Designing a nanobody against a nuclear transport factor 2 family protein

A site assembled from helix, strand and loop poses a mixed chemical problem. Its nonpolar side chains invite burial, but the charges and backbone groups among them need new partners once water is displaced. Here such a site lay on a nuclear transport factor 2 family protein from Maritalea, and the binder was a nanobody. All structures and changes in binding were computed, and none was measured.

Target sequence: MSMRMHQTLLDLERAILAPNNRANTDFLMNMLTSDFLEVGASGTRYTRANIIEHLREKPGFDGPRSIENFFAKQLSEDTWIVNYRIPETSTQRTSIWQKRGGEWKMRFHQGTVEQKNKALSH

Starting nanobody: QVQLVESGGGLVQAGGSLRLSCAASGSISNIESQGWYRQAPGKERELVAAIYSGGSTDYADSVKGRFTISRDNAKNTVYLQMNSLKPEDTAVYYCNFQLVYKGKNYFRIRDYWGKGTPVTVSS

Here is the predicted structure of the unmutated complex.
């Protein structure tokens, strides 16, 4: 049922944002595909190996990260795309999740810094 | 649309207690989560407590053991019981509801926010 998928994908994104998990090499090896690619909000590109090494040295986040406006769409039986906002960093996020070996794993992630725009009247 | 109305904030001395309430207007049946956030001057908004549709909860480390989130599903209302208040708890407290909307091959979670209720804890 589609109810399970929204909880599954949201829980997976929350887990990736958790500081304890970001410092955990085994967790990341299990959650990211071997051909994982990330484009960071700064434009830096990471492979699975690069991001794991980076996070081991600098686990990041000093506190909880919120997920706003979570959107997910199924692209195929085994593939979902998600988009959401992290208000604490003012970034938009896009992830692609693929089912591999019976498990959902992150294939792609991109962060984009929001422009400093005034709210539009409408 | 959904409007959230907070109440229960105010001025209290350190060690005191407050109970915040947040009620949703309108008919809603698709709540994924309800939560309380706070923002002190010059700081980022932070999660204080959340309760999810399955009943599990999350708390910020700074409030564990002192704050309790609860809800009344029949009234679409979420509560935050704040005990043993400290000056560091001074902030504007915001309630948040996340509602899930589903289509055939997609879902969207939309965030709804209250206007905030100020809490001041004097020493």
């Amino acid at each position: 049922m589609s109810m399970r998928m929204h909880q599954t994908l949201l829980d997976l994104e929350r887990a990736i944002l958790a500081p304890n998990n970001r410092a955990n090499t085994d967790f990341l090896m299990n959650m990211l595909t071997s051909d994982f690619l990330e484009v960071g909000a700064s434009g830096t590109r990471y492979t699975r190996a690069n991001i794991i090494e980076h996070l081991r040295e600098k686990p990041g986040f000093d506190g909880p990260r919120s997920i706003e406006n979570f959107f997910a769409k199924q692209l195929s039986e085994d593939t979902w795309i998600v988009n959401y906002r992290i208000p604490e960093t003012s970034t938009q996020r896009t992830s692609i999740w693929q089912k591999r070996g019976g498990e959902w794993k992150m294939r792609f992630h991109q962060g984009t810094v929001e422009q400093k725009n005034k709210a539009l009247s409408h | 649309q959904v409007q959230l109305v907070e109440s229960g904030g105010g001025l209290v001395q350190a060690g005191g207690s407050l109970r915040l309430s947040c009620a949703a207007s309108g008919s809603i049946s698709n709540i994924e989560s309800q939560g309380w956030y706070r923002q002190a001057p010059g700081k980022e908004r932070e999660l204080v407590a959340a309760i999810y549709s399955g009943g599990s909860t999350d708390y910020a480390d700074s409030v564990k053991g002192r704050f309790t989130i609860s809800r009344d599903n029949a009234k679409n209302t979420v509560y935050l019981q704040m005990n043993s208040l400290k000056p560091e708890d001074t902030a504007v407290y915001y309630c948040n509801f996340q509602l899930v909307y589903k289509g055939k091959n997609y879902f969207r979670i939309r965030d709804y926010w209250g206007k905030g209720t100020p809490v001041t804890v004097s020493s």

Numbering is sequential along each chain, with no antibody scheme applied. Each mutant was compared with the parent sequence, meaning the best design up to that point.

At the outset, the binder's CDR3 ran alongside the target like an extra strand, with N105, F107 and I109 forming backbone hydrogen bonds to target Q74, A72 and F70. Binder E32 in CDR1 and Y52 in CDR2 met the target's helix at H6 and R14, respectively.

If E32D+D58N were made, the prediction ran, binding would probably be compromised. The shorter D32 kept the hydrogen bond to target H6 and added a salt bridge to R14, while position 58 in CDR2 had no lasting contact before or after. These contacts did not explain the decline, and the parent sequence stayed.

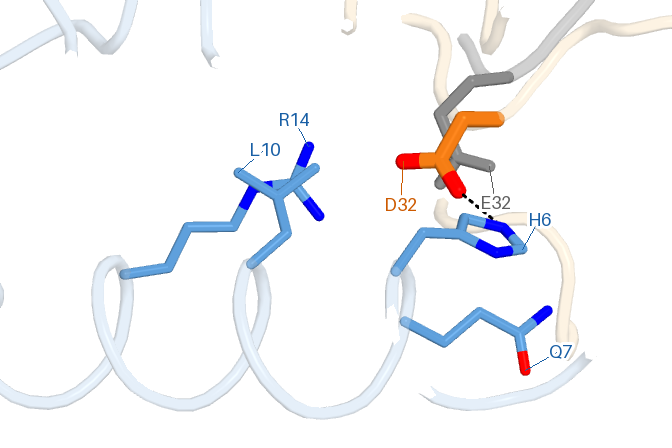
E32D beside target H6, Q7, L10 and R14, with the old side chain gray, the new one orange and target residues blue. The close-ups each come from a single predicted structure, whose polar contacts are dashed; the description keeps to bonds found in a majority of the models.

Y52L+N105L+Y106F greatly weakened predicted binding, leaving no reliable model of the complex. Binder Y52 had rested against target R14, N105 had paired with the backbone of Q74, and Y106 had covered F71 and K73. Every replacement removed a polar group, but their effects could not be separated.

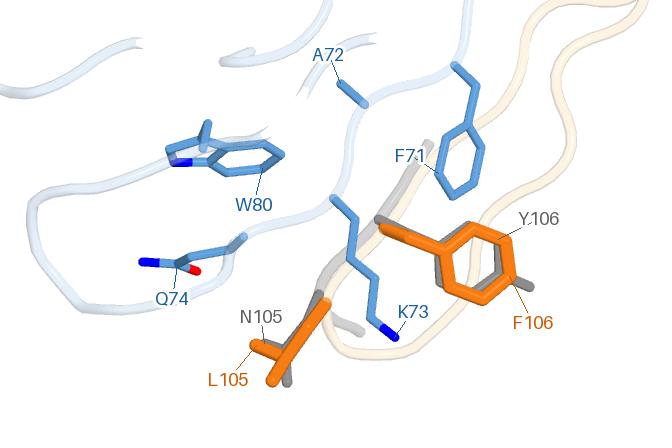
Y106F and N105L near target F71, A72, K73, Q74 and W80.

Swapping in E32G+D111G gave a far weaker binder in the calculation, with no dependable placement on the target. Binder E32 had hydrogen-bonded to target H6, while D111 in CDR3 had lain against E68 and bonded to the backbone of N69. Glycine offers no side chain for such contacts and may also have loosened both loops.

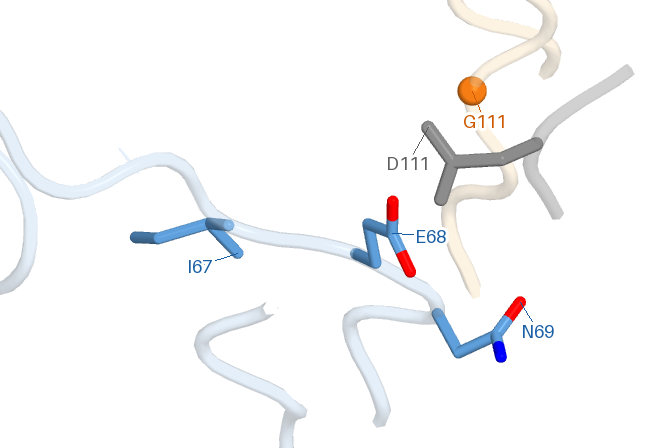
D111G near target I67, E68 and N69.

Predicted binding after Y52L+F107H+R108Y was sharply reduced, and the binding mode became uncertain. Binder Y52 and R108 had leaned on target R14 and F71, while F107 had nestled among M5, H6, L9, F70, A72 and W80. The smaller, more polar histidine plausibly suited that hollow poorly, though it was not tested alone.

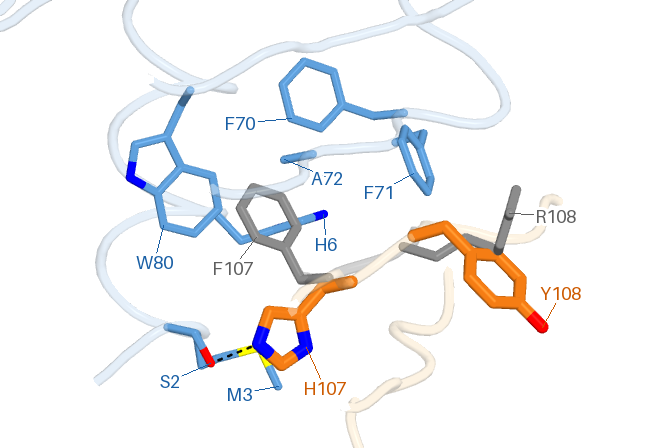
F107H and R108Y with target H6, F70, F71, A72 and W80.

Carrying F107Q, the binder was expected to attach much less firmly, and no credible complex emerged. This single edit isolated the phenylalanine. Glutamine could still offer its backbone to target A72, so the likely loss was the ring, which had filled the largely nonpolar space between helix and strand.

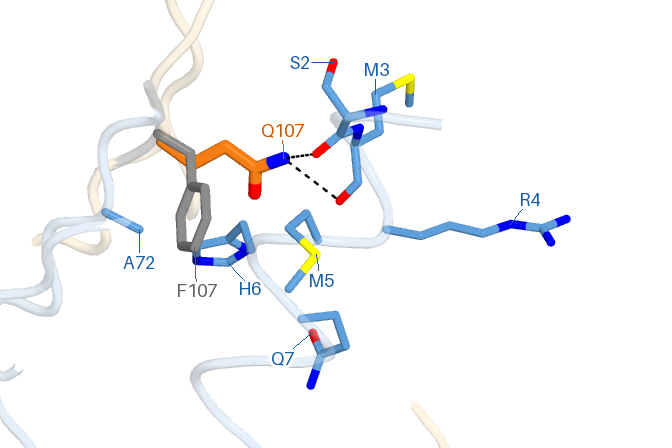
F107Q with target M3, M5, H6 and A72.

On the matter of K102S+N105Y+R108M, modelled binding suffered badly, with no trustworthy arrangement of the chains. Binder K102 had stretched across target M3 and H6, hydrogen-bonding to the latter, and serine has little of that reach. The edits at 105 and 108 also altered the segment lying along target Q74 and F71, so the cause stayed open.

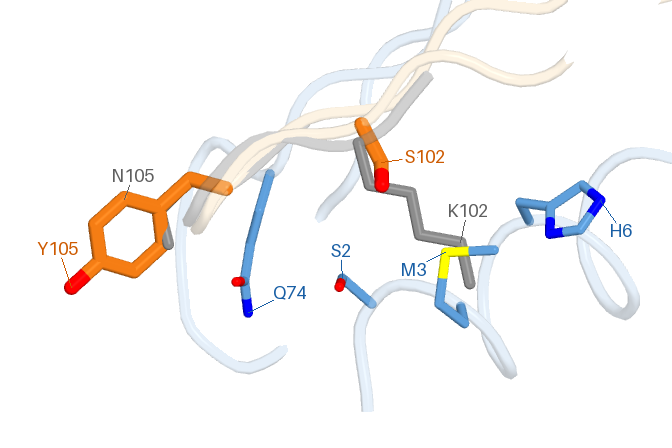
N105Y and K102S near target S2, M3, H6 and Q74.

With E32D+G54N+D58N, binding was predicted to improve. Binder D32 again bonded to target H6 and R14, N58 grazed P64 and R65, and D111 slipped off E68. In CDR2, where G54 had made no regular contact, N54 hydrogen-bonded to target D11. Only G54N distinguished this mutant from the first, so it made the difference in this background, probably by giving that carboxylate a neutral donor. All three edits entered the parent sequence.

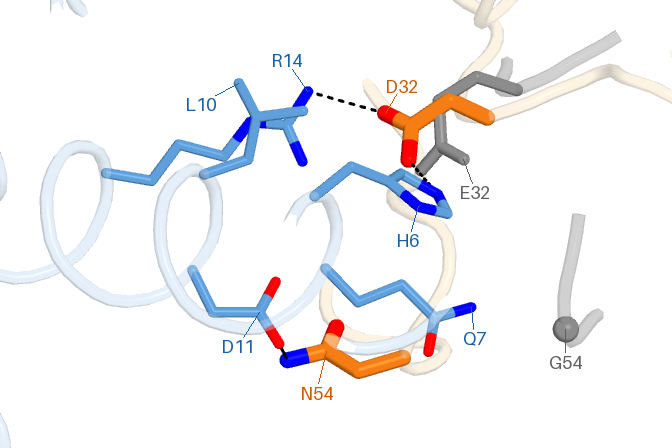
E32D and G54N facing target H6, Q7, L10, D11 and R14.

R108W weakened the computed binding. Tryptophan lay against target F71 as arginine had, and binder D111 returned to E68, but the salt bridge from binder D32 to target R14 disappeared. The bulky ring may have shifted the binder at the expense of that distant pair. The edit was dropped.

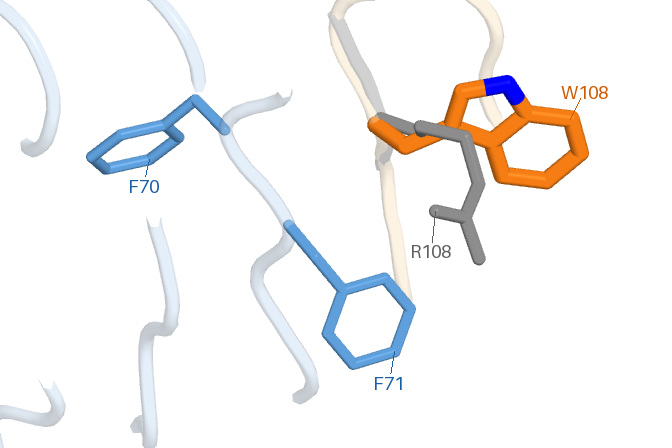
R108W beside target F70 and F71.

Substituting Y59F produced a stronger binder, according to the prediction. This CDR2 residue only brushed target P64, with or without its hydroxyl, and framework Y37 of the binder lost contact with target S66. The contacts offered no explanation for the gain. F59 joined the parent sequence.

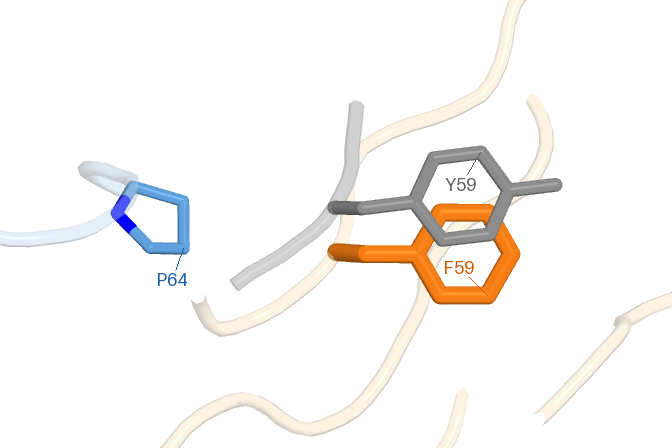
Y59F near target P64.

Computed binding after R108W+I109S was greatly reduced, with no well-defined complex. Binder R108 had covered target F71, and I109 had fitted against L10 and F70. R108W alone had done less harm in the previous parent sequence, suggesting that the small, unbranched serine added to the damage.

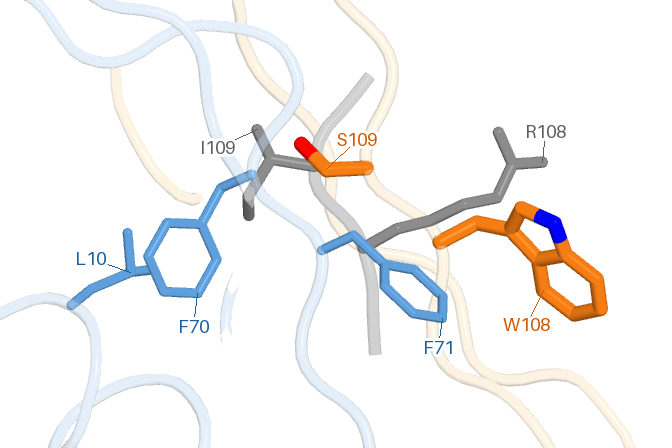
I109S and R108W overlaid on the parent's pose, with target L10, F70 and F71.

Bearing V100A+G103S, the nanobody was predicted to hold far less firmly, and its position could not be established. Binder V100 had pressed against target H6, whereas G103 had no persistent contact. Alanine trimmed away nonpolar surface and serine may have restricted the CDR3 backbone, so either could have mattered.

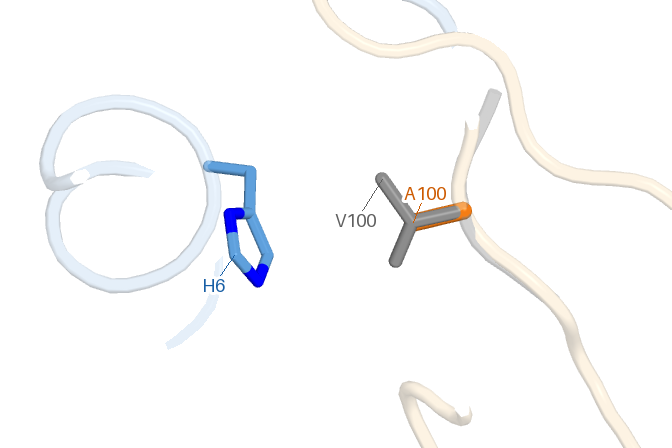
V100A overlaid on the parent's pose, beside target H6.

As for N58H+G103S, predicted binding suffered severely, and the binder adopted a different pose. Binder N58 had skimmed target P64 and R65, but H58 lay against E88 instead, while position 103 remained without a steady partner. The new contact probably reflected the displacement of the whole binder.

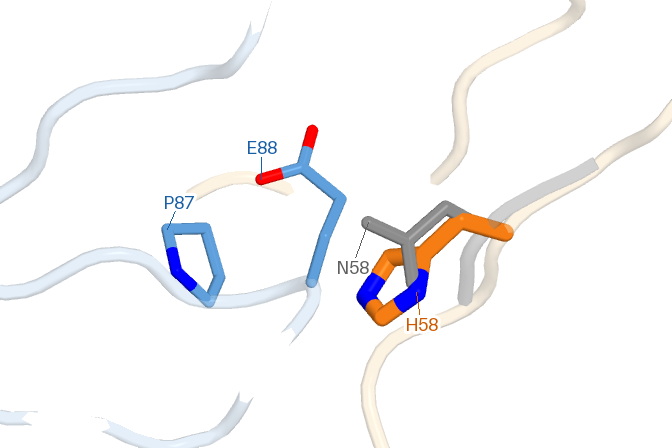
N58H in superimposed binders, with target P87 and E88.

Were D32E+G103V introduced, modelled binding would probably be seriously compromised, as no convincing complex formed. Binder D32 had held a salt bridge to target R14. Glutamate had been compatible with the starting pose, however, so some suspicion fell on G103V. Glycine permits backbone angles that valine resists, which can matter even without a target contact.

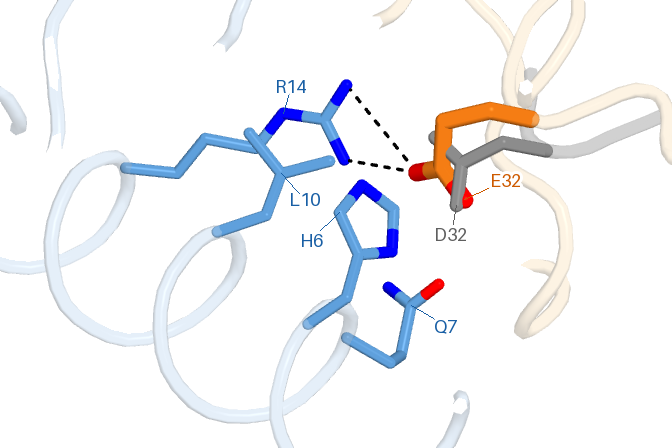
D32E facing target H6, Q7, L10 and R14.

Y52D+F107P+D111T weakened expected binding drastically and left the docking unresolved. Proline removed both the ring of binder F107 and the backbone NH available to target A72. Binder Y52 had also contacted target R14, and D111 the backbone of N69, so the loss could not be assigned to one edit.

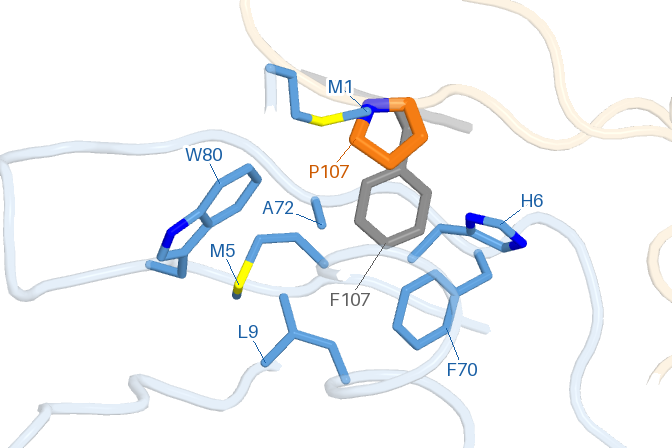
F107P overlaid on the parent's pose, among target M5, H6, L9, F70, A72 and W80.

Putting in V100A made for a much weaker binder in the model, without a reliable pose. This edit therefore needed no help from G103S to do harm. Valine's methyl groups probably supplied a close fit against target H6, or braced CDR3, in a way alanine could not.

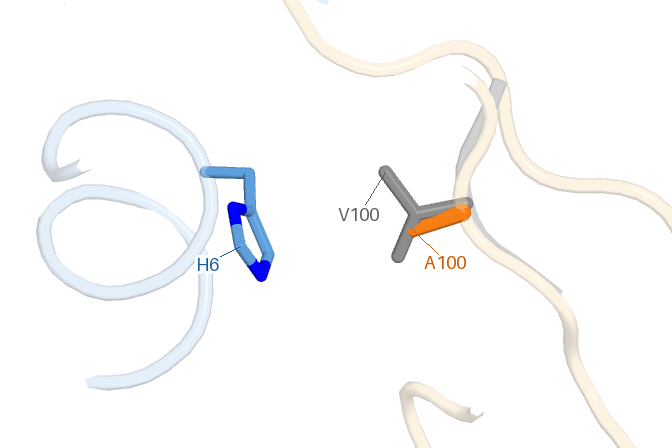
V100A overlaid on the parent's pose, next to target H6.

Binding after N58L+Y106R+I109G was predicted to fall steeply, and the complex could not be modelled with confidence. Binder N58 had made only glancing contact, but Y106 had covered target F71 and K73, and I109 had met L10 and F70. Arginine would bring like charge near K73, and glycine would leave a gap, both plausible contributors.

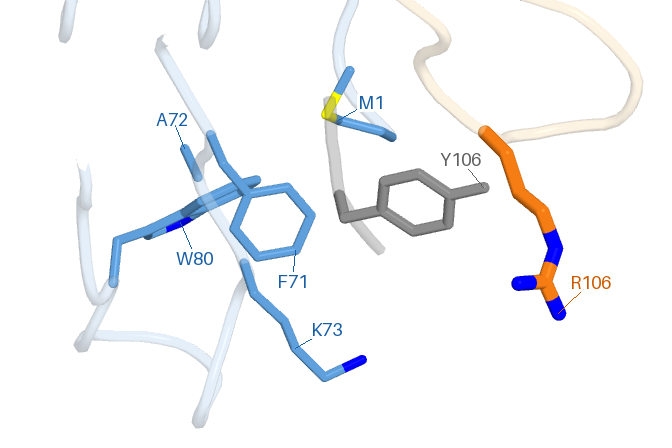
Y106R overlaid on the parent's pose, with target F71, A72, K73 and W80.

With R108Y+I109T on board, the binder was expected to attach more firmly. Y108 took over the contact with target F71. T109 gave up target L10 but kept the packing and backbone pairing with F70, adding a side-chain hydrogen bond to that backbone. Threonine is branched like isoleucine, which may explain why it could serve where the serine and glycine mutants had fared badly. Elsewhere, binder N54 regained a lapsed hydrogen bond to target D11 and packed against it, N58 bonded to the backbone of R65, and D111 released N69. Both edits entered the parent sequence, with the credit undivided.

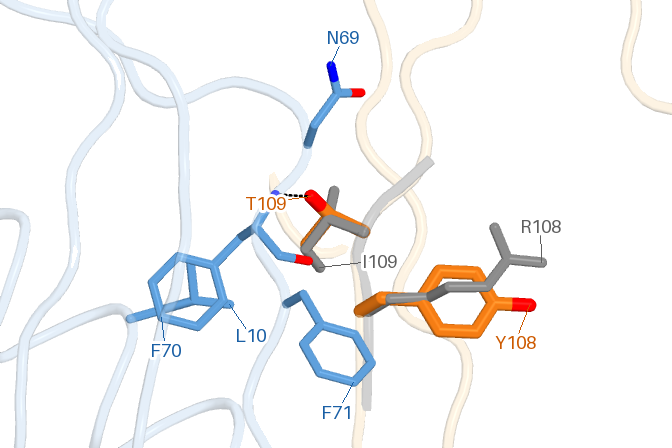
I109T and R108Y with target L10, N69, F70 and F71.

In the case of S53R, predicted binding was essentially unaffected. In CDR2, serine had scarcely reached target Q7, whereas arginine lay against it and formed a salt bridge with D11. Binder N54 lost its own hydrogen bond to D11, so one partner seemed simply to replace another. The parent sequence was retained.

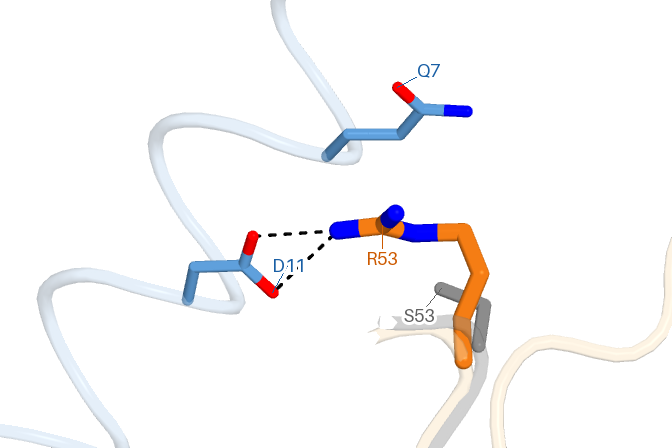
S53R beside target Q7 and D11.

The best design overall carried E32D+G54N+D58N+Y59F+R108Y+I109T. It was predicted to bind far better than the starting nanobody, and its interface was modelled with confidence.

Final sequence: QVQLVESGGGLVQAGGSLRLSCAASGSISNIDSQGWYRQAPGKERELVAAIYSNGSTNFADSVKGRFTISRDNAKNTVYLQMNSLKPEDTAVYYCNFQLVYKGKNYFYTRDYWGKGTPVTVSS

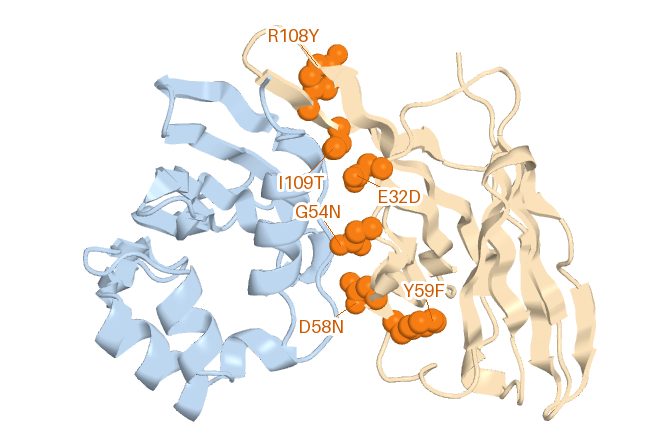
The final complex, with the target pale blue, the binder pale orange and side chains that differ from the start as orange spheres.

Taken together, the predictions favored a CDR3 paired backbone to backbone with target F70, A72 and Q74. Single edits gave the clearest support to binder F107, a nonpolar ring between helix and strand, and V100, a branched side chain against target H6. The best design also placed tyrosines at binder 106 and 108 over target F71, threonine at 109 against F70, and K102 against H6.

Around that core, the predictions favored matched polar partners, notably a donor at binder 54 for target D11. In the final model, binder D32, Y52 and Q98 surrounded target R14, N58 bonded to the backbone of R65, and framework R45 and L47 met E68 and P64. Phenylalanine was preferred at binder 59 for reasons that remained unclear.

The predictions argued against a polar replacement at binder 107, a smaller residue at 100 and tryptophan at 108. Less certainly, since these edits came in combinations, they discouraged replacing G103 or shrinking 109 to serine or glycine. An added salt bridge was not by itself enough to improve predicted binding.